# Nanobody mutations against a trigger factor C-terminal domain protein

The target was a trigger factor C-terminal domain-containing protein from the Patescibacteria group. Its site was mostly helical, with hydrophobic side chains interspersed among polar and charged ones.

Target sequence: MDQTQLQQNIVKELGLEELNEGTQKEILAKMTESVLKRITVNVLEKLSEPDLNEFEKMQQAGNAEAVDNFLKSKIENYEQVVQDTIIQFKEEMKDTIQTLKKDLV

Starting binder, a 121-residue nanobody: QVQLQESGGGLVQPGGSLRLSCAASGRISLLSAVSWFRQAPGKEREFVAVATGNLLFIFYADSVQGRFTVSRDDAKNTVYLQMNSLKPEDTAVYYCAITRPLGGGGVYTYWGQGTQVTVSA

Folding the sequences together gives this model.
């Protein structure tokens, strides 16, 4: 699956187009929150304990640029971890929605 | 105290194009999502688009799919909404929002002040 297909028509890909627009938006908002949390967990799992402590200090200070640069410097394939997490999350959501649609029919 | 500043709104004829900018007071992390919403007079705020990380997970509302595109310029800490083939029904105040995870397991969303887009003949 090419990158363009992964980024396009996700409402159709997940089978959400038949829901009313308000329900679609609510589901998409929850999915966005969930994917961000999963990215964070997977990224932080790559850090040593001293690096995790440093991350927490930077996050408390509100220095978003320092946080992103720090993660990139400490995690060899930081951007790939984010990418793989998103791809896996999409596949899991697709399976979940297919199951829910089967139960509703 | 994070600030978001939208710009690029204006008056345009049907079929025209505009590019909105959402500038953040700091780097937009790969751990964040950027969203665009809009609110027309007398209507509730509606979702337009959301993009995560480096644009690997993007959703568009059906009403804008194929006409609007989100993009990102990391050097400027700016996210863009390119709006093509504009229609009168796209007239609204457009808001950007950034959602980031919190250390306690929740998320936080901060909103811009909005920029007016008017599409009229």
């Amino acid at each position: 699956m090419d990158q363009t297909q992964l980024q396009q028509n996700i409402v159709k890909e997940l089978g959400l187009e038949e829901l009313n627009e308000g329900t679609q938006k609510e589901i998409l908002a929850k999915m966005t929150e969930s994917v961000l949390k999963r990215i964070t967990v997977n990224v932080l799992e790559k850090l040593s304990e001293p690096d995790l402590n440093e991350f927490e200090k930077m996050q408390q200070a509100g220095n978003a640029e320092a946080v992103d640069n720090f993660l990139k410097s400490k995690i060899e394939n930081y951007e790939q971890v984010v990418q793989d997490t998103i791809i896996q999350f999409k596949e899991e959501m697709k399976d979940t929605i297919q199951t829910l649609k089967k139960d509703l029919v | 105290q994070v600030q978001l500043q939208e710009s690029g709104g204006g008056l345009v004829q049907p079929g025209g194009s505009l590019r909105l900018s959402c500038a953040a007071s700091g780097r937009i992390s790969l751990l964040s999502a950027v969203s665009w919403f809009r609110q027309a007079p007398g209507k509730e705020r509606e979702f337009v688009a959301v993009a995560t990380g480096n644009l690997l997970f993007i959703f568009y509302a059906d009403s804008v799919q194929g006409r609007f595109t989100v993009s990102r310029d990391d050097a400027k800490n700016t996210v863009y909404l390119q709006m093509n083939s504009l229609k009168p029904e796209d007239t609204a105040v457009y808001y950007c929002a950034i959602t980031r995870p919190l250390g306690g397991g929740g998320v936080y969303t901060y909103w811009g002040q909005g920029t007016q887009v008017t599409v009229s003949a």

All structures and binding effects were computed, not measured. Numbering is sequential along each chain and follows no antibody scheme.

Initially, binder CDR1 lay against target D68, L71 and Y78, CDR2 reached target M31, I86 and K90, and CDR3 met target E33 and K37. A script chose each round's mutations and applied them to the running best.

## Round 1: S29F/L55G/L56E

With S29F/L55G/L56E, the complex was predicted to form far less readily, and the starting design stayed. Binder S29 had hydrogen-bonded to target D68, L55 had grazed target Q7, and L56 had rested on target Q83 and I86. Phenylalanine cannot replace serine's hydroxyl, but without a reliable pose the cause remained uncertain.

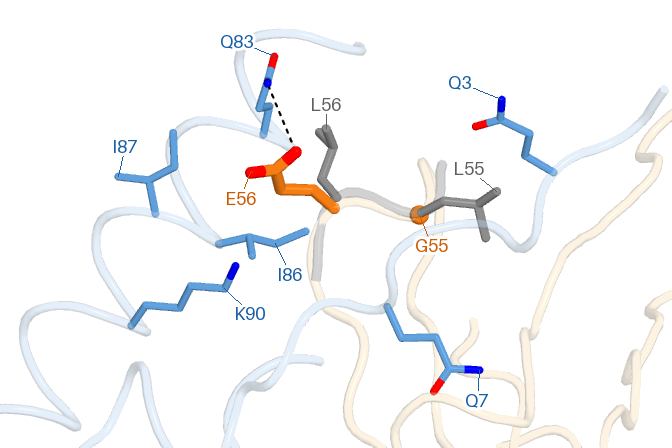
L56E and L55G near target Q7, Q83, I86 and K90, with old side chains gray, new ones orange and target residues blue. Each close-up shows one of several predicted models, with close polar atoms joined by dashes; the text counts only contacts that most of the models share.

## Round 2: P101V/G103W

The modelled interaction of the P101V/G103W variant benefited, making it the running best. Both CDR3 positions had scarcely reached the target. Now V101 lay against target L36 and K37, while W103 covered target L44, L52 and E56 and made a backbone hydrogen bond to Q59. Added packing plausibly outweighed the lost bond from binder G105 to target K37, though neither mutation was tested alone.

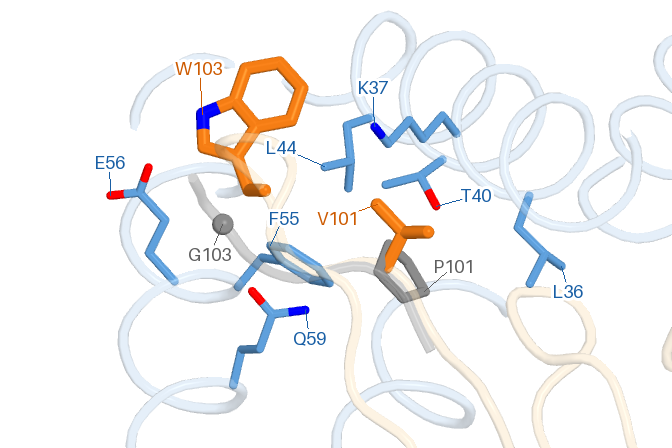
P101V and G103W with target L36, K37, L44, E56 and Q59.

## Round 3: L30I/L102N

For the binder carrying L30I/L102N, predicted association was strongly disfavored relative to the running best. In CDR1, I30 kept target Y78 and V82 but lost E79, and neighboring L31 traded target L71 for I39. In CDR3, polar N102 gave up leucine's contact with target Q59. Either loop could have been responsible.

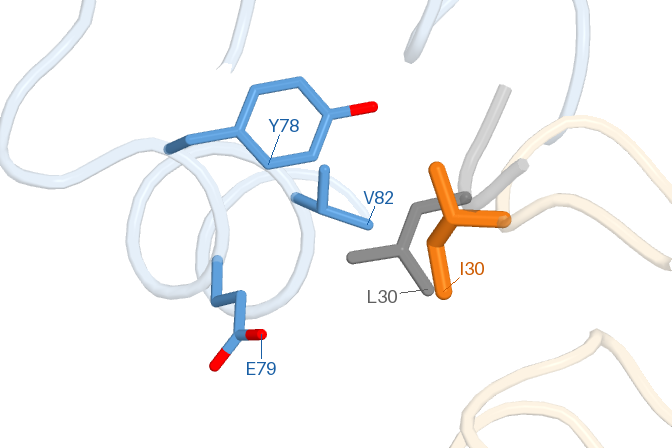
L30I beside target Y78, E79 and V82.

## Round 4: S29R/L30N

The S29R/L30N variant showed sharply reduced predicted binding and could not be placed reliably. It removed the serine that bonded to target D68 and the leucine that sat against target Y78, E79 and V82. Asparagine probably suited that largely hydrophobic patch poorly, although arginine's bulk may also have mattered.

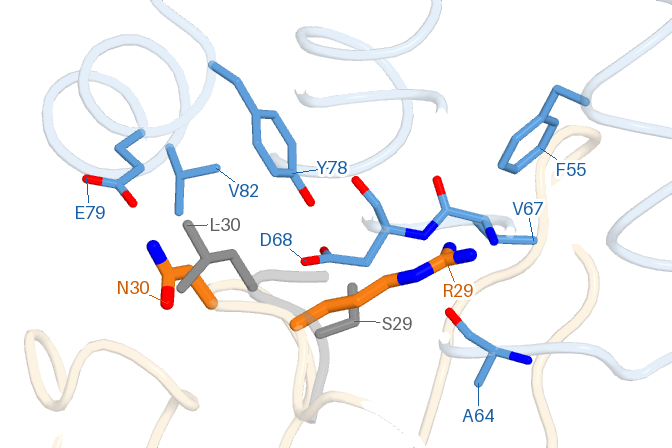
L30N and S29R overlaid on the earlier pose, near target D68, Y78 and V82.

## Round 5: S32D/F57R

The bottom line on S32D/F57R was much poorer predicted binding, with no dependable pose. Binder S32 had only brushed target L36, whereas F57 in CDR2 had nestled among target I10, M31, T32 and F89. Burying a charge in that mostly nonpolar pocket was the likelier problem.

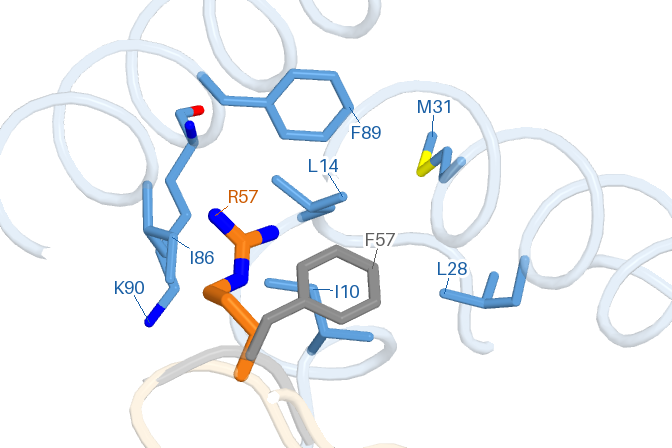
F57R overlaid on the earlier pose, among target I10, M31 and F89.

## Round 6: N54R/T99R/W103G

For N54R/T99R/W103G, the computed verdict was a severely impaired binder. Glycine removed the CDR3 ring that had covered target L44, L52 and E56. Long, charged arginines replaced N54, near target V82 and I86, and T99, near target L36. No trustworthy structure emerged, and the effects could not be separated.

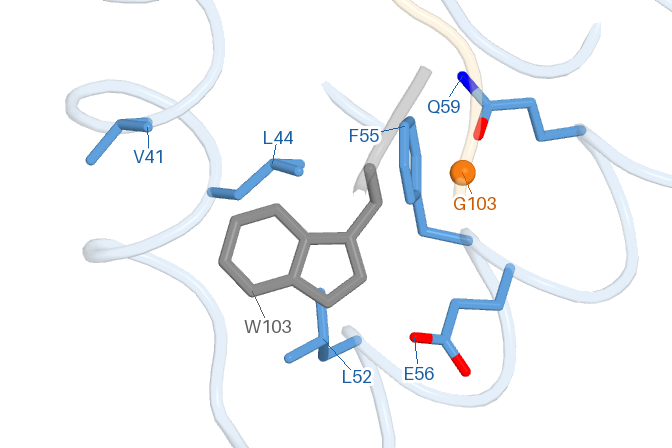
W103G overlaid on the earlier pose, near target L44, L52 and E56.

## Round 7: N54W/F57I/T99V

After N54W/F57I/T99V, the complex was expected to form much less readily. Binder N54 and T99 had made only glancing contacts, while F57 had put an aromatic ring against target M31 and F89. Isoleucine may have underfilled that space, or W54 may have crowded the nearby target helix, but the pose was too uncertain to tell.

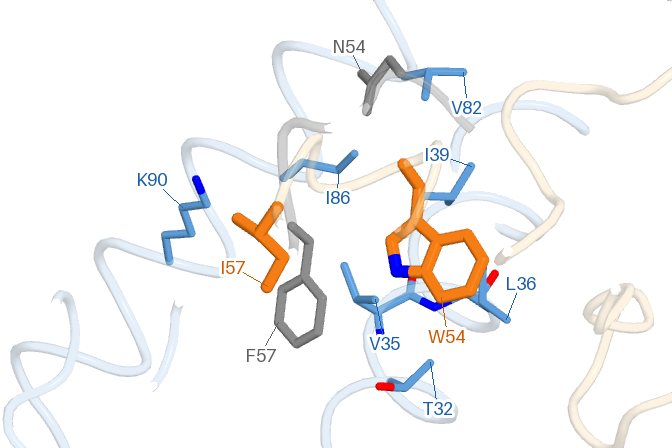
F57I and N54W overlaid on the earlier pose, near target T32, V35, V82 and I86.

## Round 8: L30I

With L30I alone, the predicted interaction suffered badly, and no convincing pose was found. This mutation could therefore have sufficed for the loss in round 3. Isoleucine is hydrophobic like leucine but branches closer to the backbone, suggesting that shape mattered beside target Y78 and V82.

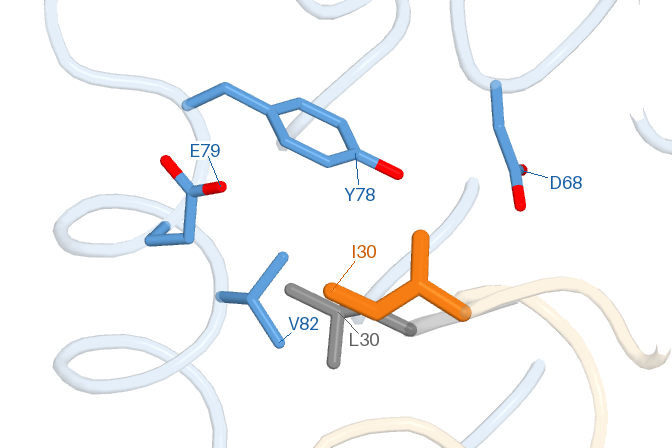
L30I with target D68, Y78, E79 and V82.

## Round 9: L31P

For the L31P binder, modelled association was heavily disfavored against the running best. The CDR1 leucine had reached target V43 and L71, whereas proline only skimmed target L36, I39 and T40. Binder L30 also lost target E79, and binder F57 lost target F89. Proline probably both removed packing and constrained the loop.

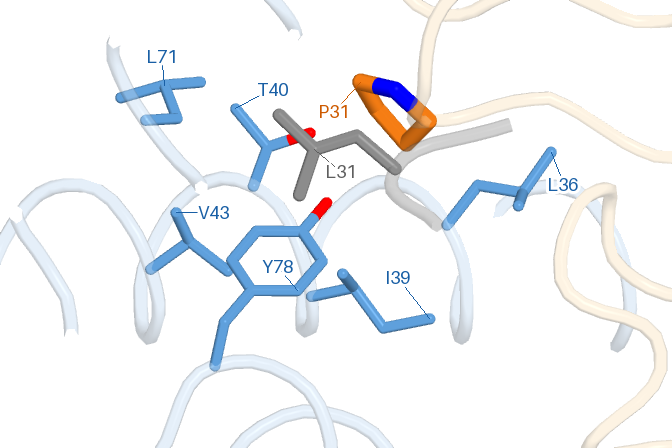
L31P among target L36, I39, T40, V43 and L71.

## Round 10: F57E/I58F/V107A

The F57E/I58F/V107A variant showed reduced predicted binding, and its pose shifted. Binder E57 left the hydrophobic pocket to touch target I86 and form a salt bridge with K90. Binder F58 lost isoleucine's contact with target Q7 and its backbone bond to I10, while binder A107 still met target E33. The salt bridge apparently did not repay the losses.

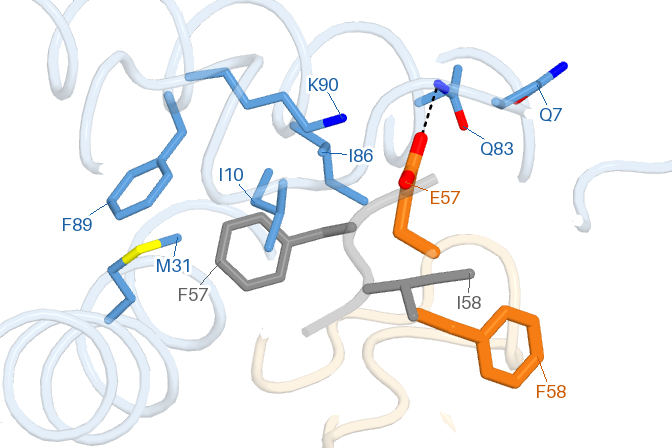
F57E and I58F with target Q7, I10, M31, I86 and K90.

## Round 11: G26S

The bottom line on G26S was essentially unaffected predicted binding, so the round 2 design stayed. Glycine had grazed target E65, and serine similarly grazed target G62 and A64. This CDR1 position seemed too peripheral for a small substitution to matter.

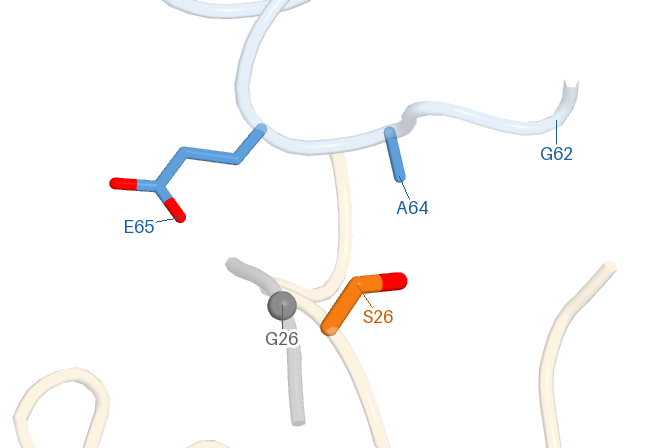
G26S near target G62, A64 and E65.

## Round 12: F57W

For F57W, the computed verdict was a greatly improved binder, which became the running best. Tryptophan kept phenylalanine's contacts with target I10, M31, T32 and F89, added V35 and K90, and hydrogen-bonded to T32. The larger ring probably filled the pocket better while offering an NH donor that phenylalanine lacks. The gain came despite a lost salt bridge between binder R27 and target D68.

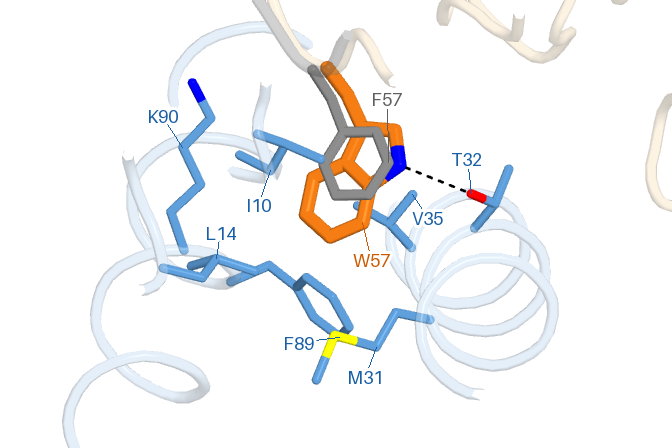
F57W among target I10, M31, T32, V35, F89 and K90.

## Round 13: L30I

With L30I on the W57 background, the complex was predicted to form less readily. Isoleucine touched target Y78, E79 and V82 just as leucine had, and binder L31 gained target Y78. The contacts did not explain the loss, although it agreed with the earlier preference for leucine.

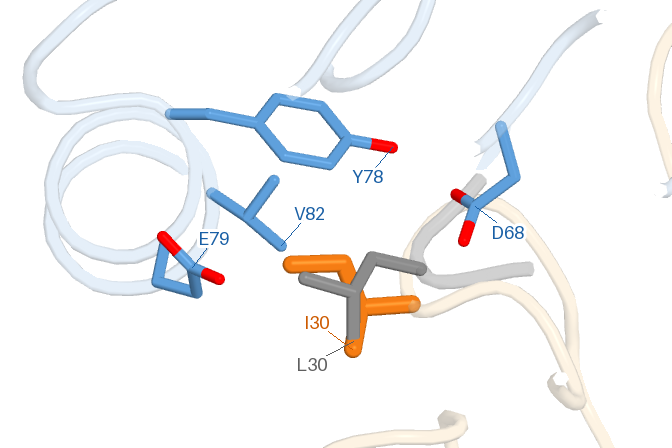
L30I against target D68, Y78, E79 and V82.

## Round 14: N54G/T99S/W103P

The modelled interaction of the N54G/T99S/W103P variant suffered. Binder P103 only brushed target E56, giving up tryptophan's packing and its hydrogen bonds to target E56 and Q59. Binder G54 had no stable contact, and S99 still grazed target L36. Position 103 changed most visibly, but a more flexible CDR2 or the smaller residue at 99 could also have been responsible.

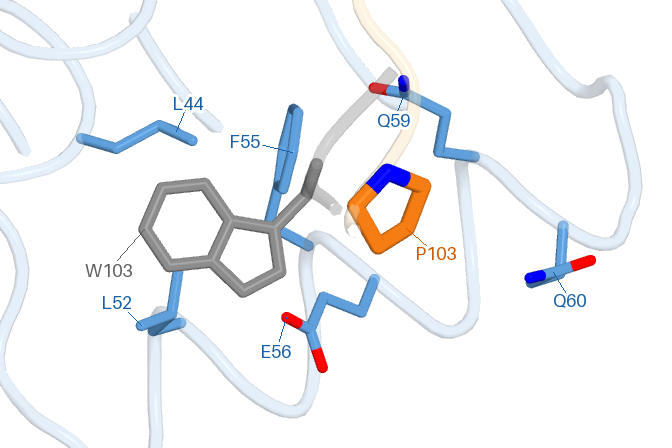
W103P near target L44, L52, E56 and Q59.

## Round 15: L56F

For the binder carrying L56F, predicted association was on par with the running best, and the mutation was not kept. Phenylalanine retained contact with target Q83 and I86 and the backbone bond to K90, and also reached I87. Extra bulk at this CDR2 position apparently bought little.

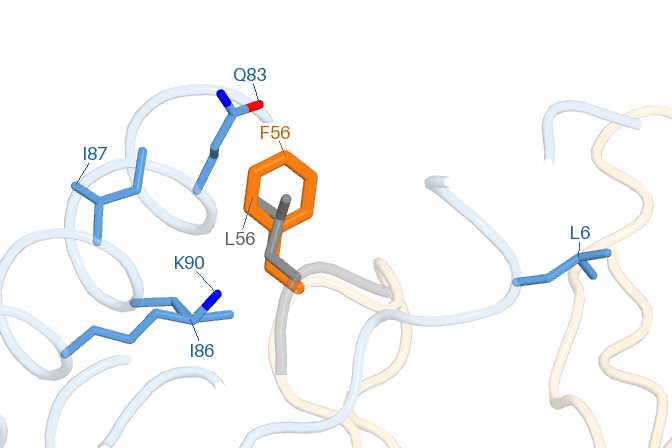
L56F beside target Q83, I86, I87 and K90.

## Round 16: L55F/L56S/L102P

The L55F/L56S/L102P variant showed greatly reduced predicted binding. Binder F55 found no lasting contact, and S56 exchanged packing against target Q83 and I86 for a hydrogen bond to Q83. In CDR3, P102 nearly lost target Q59, and neighboring W103 lost its backbone bond to that residue. Proline may have distorted the loop, but its effect was not isolated.

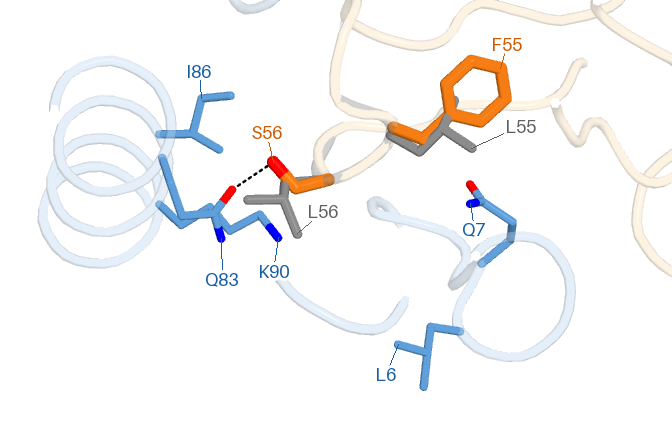
L56S and L55F with target L6, Q83, I86 and K90.

## Round 17: S32Y/L56Y/F59K

The bottom line on S32Y/L56Y/F59K was far poorer predicted binding, without a credible pose. Binder F59 had lain against target I10, V11 and L28, a hydrophobic surface ill suited to lysine. Since position 56 had tolerated an aromatic ring, F59K or crowding by binder Y32 near target L36 seemed the likelier cause.

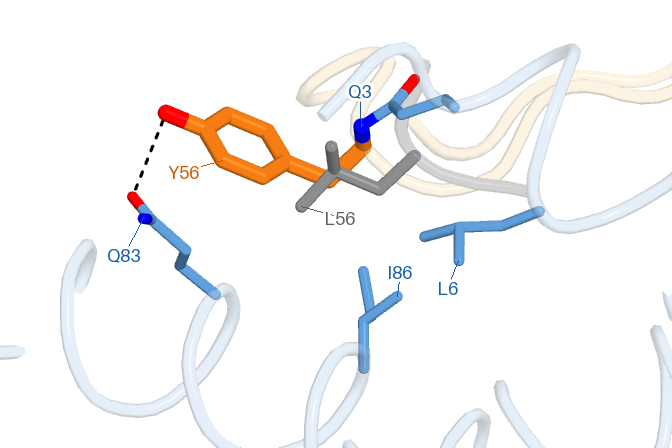
L56Y near target Q3, L6, Q83 and I86.

## Round 18: L56A/V101A/W103P

For L56A/V101A/W103P, the computed verdict was an improved binder, and all three mutations were kept. Binder A56 lost target Q83 but retained I86 and the backbone bond to K90. Binder A101 still met target L36 and K37, while P103 only skimmed target L44 and E56.

Elsewhere, binder W57 gained target I86 and binder R100 gained target Q59. Smaller side chains may have let the loops settle better, though the contacts did not clearly explain the gain. W103 was evidently dispensable in this combination.

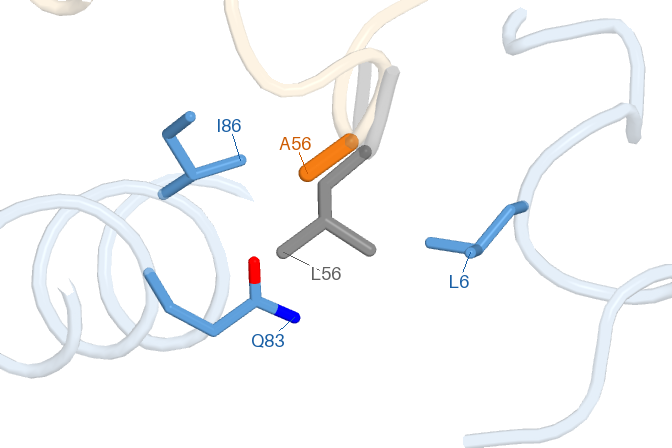
L56A beside target L6, Q83 and I86.

## The design carrying L56A/F57W/P101A/G103P

The round 18 design was the overall best and was predicted to bind far better than the start. It accumulated the changes of rounds 2, 12 and 18, with the last overwriting both round 2 mutations.

Final sequence: QVQLQESGGGLVQPGGSLRLSCAASGRISLLSAVSWFRQAPGKEREFVAVATGNLAWIFYADSVQGRFTVSRDDAKNTVYLQMNSLKPEDTAVYYCAITRALPGGGVYTYWGQGTQVTVSA

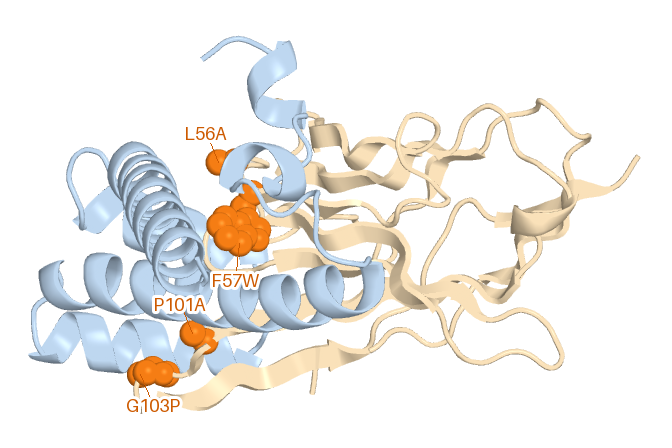
The whole final complex, with the target pale blue, the binder pale orange and side chains that differ from the start as orange spheres.

## What the target wanted from a binder

The predictions most clearly favored tryptophan at binder position 57, filling the pocket around target I10, M31, V35 and F89 and bonding to T32. They also favored leucines at binder 30 and 31, the first against target Y78 and V82 and the second against target V43 and L71. Binder S29 bonded to target D68, I58 paired with the backbone of target I10, and F59 covered target V11 and L28, though these three were only mutated in combinations.

Small residues sufficed at binder 56, 101 and 103 when introduced together, and added contacts did not always improve predicted binding. The predictions argued against isoleucine at 30 and proline at 31 and, less directly, against charges at 57 or 59, where aromatic side chains met the target's hydrophobic surface.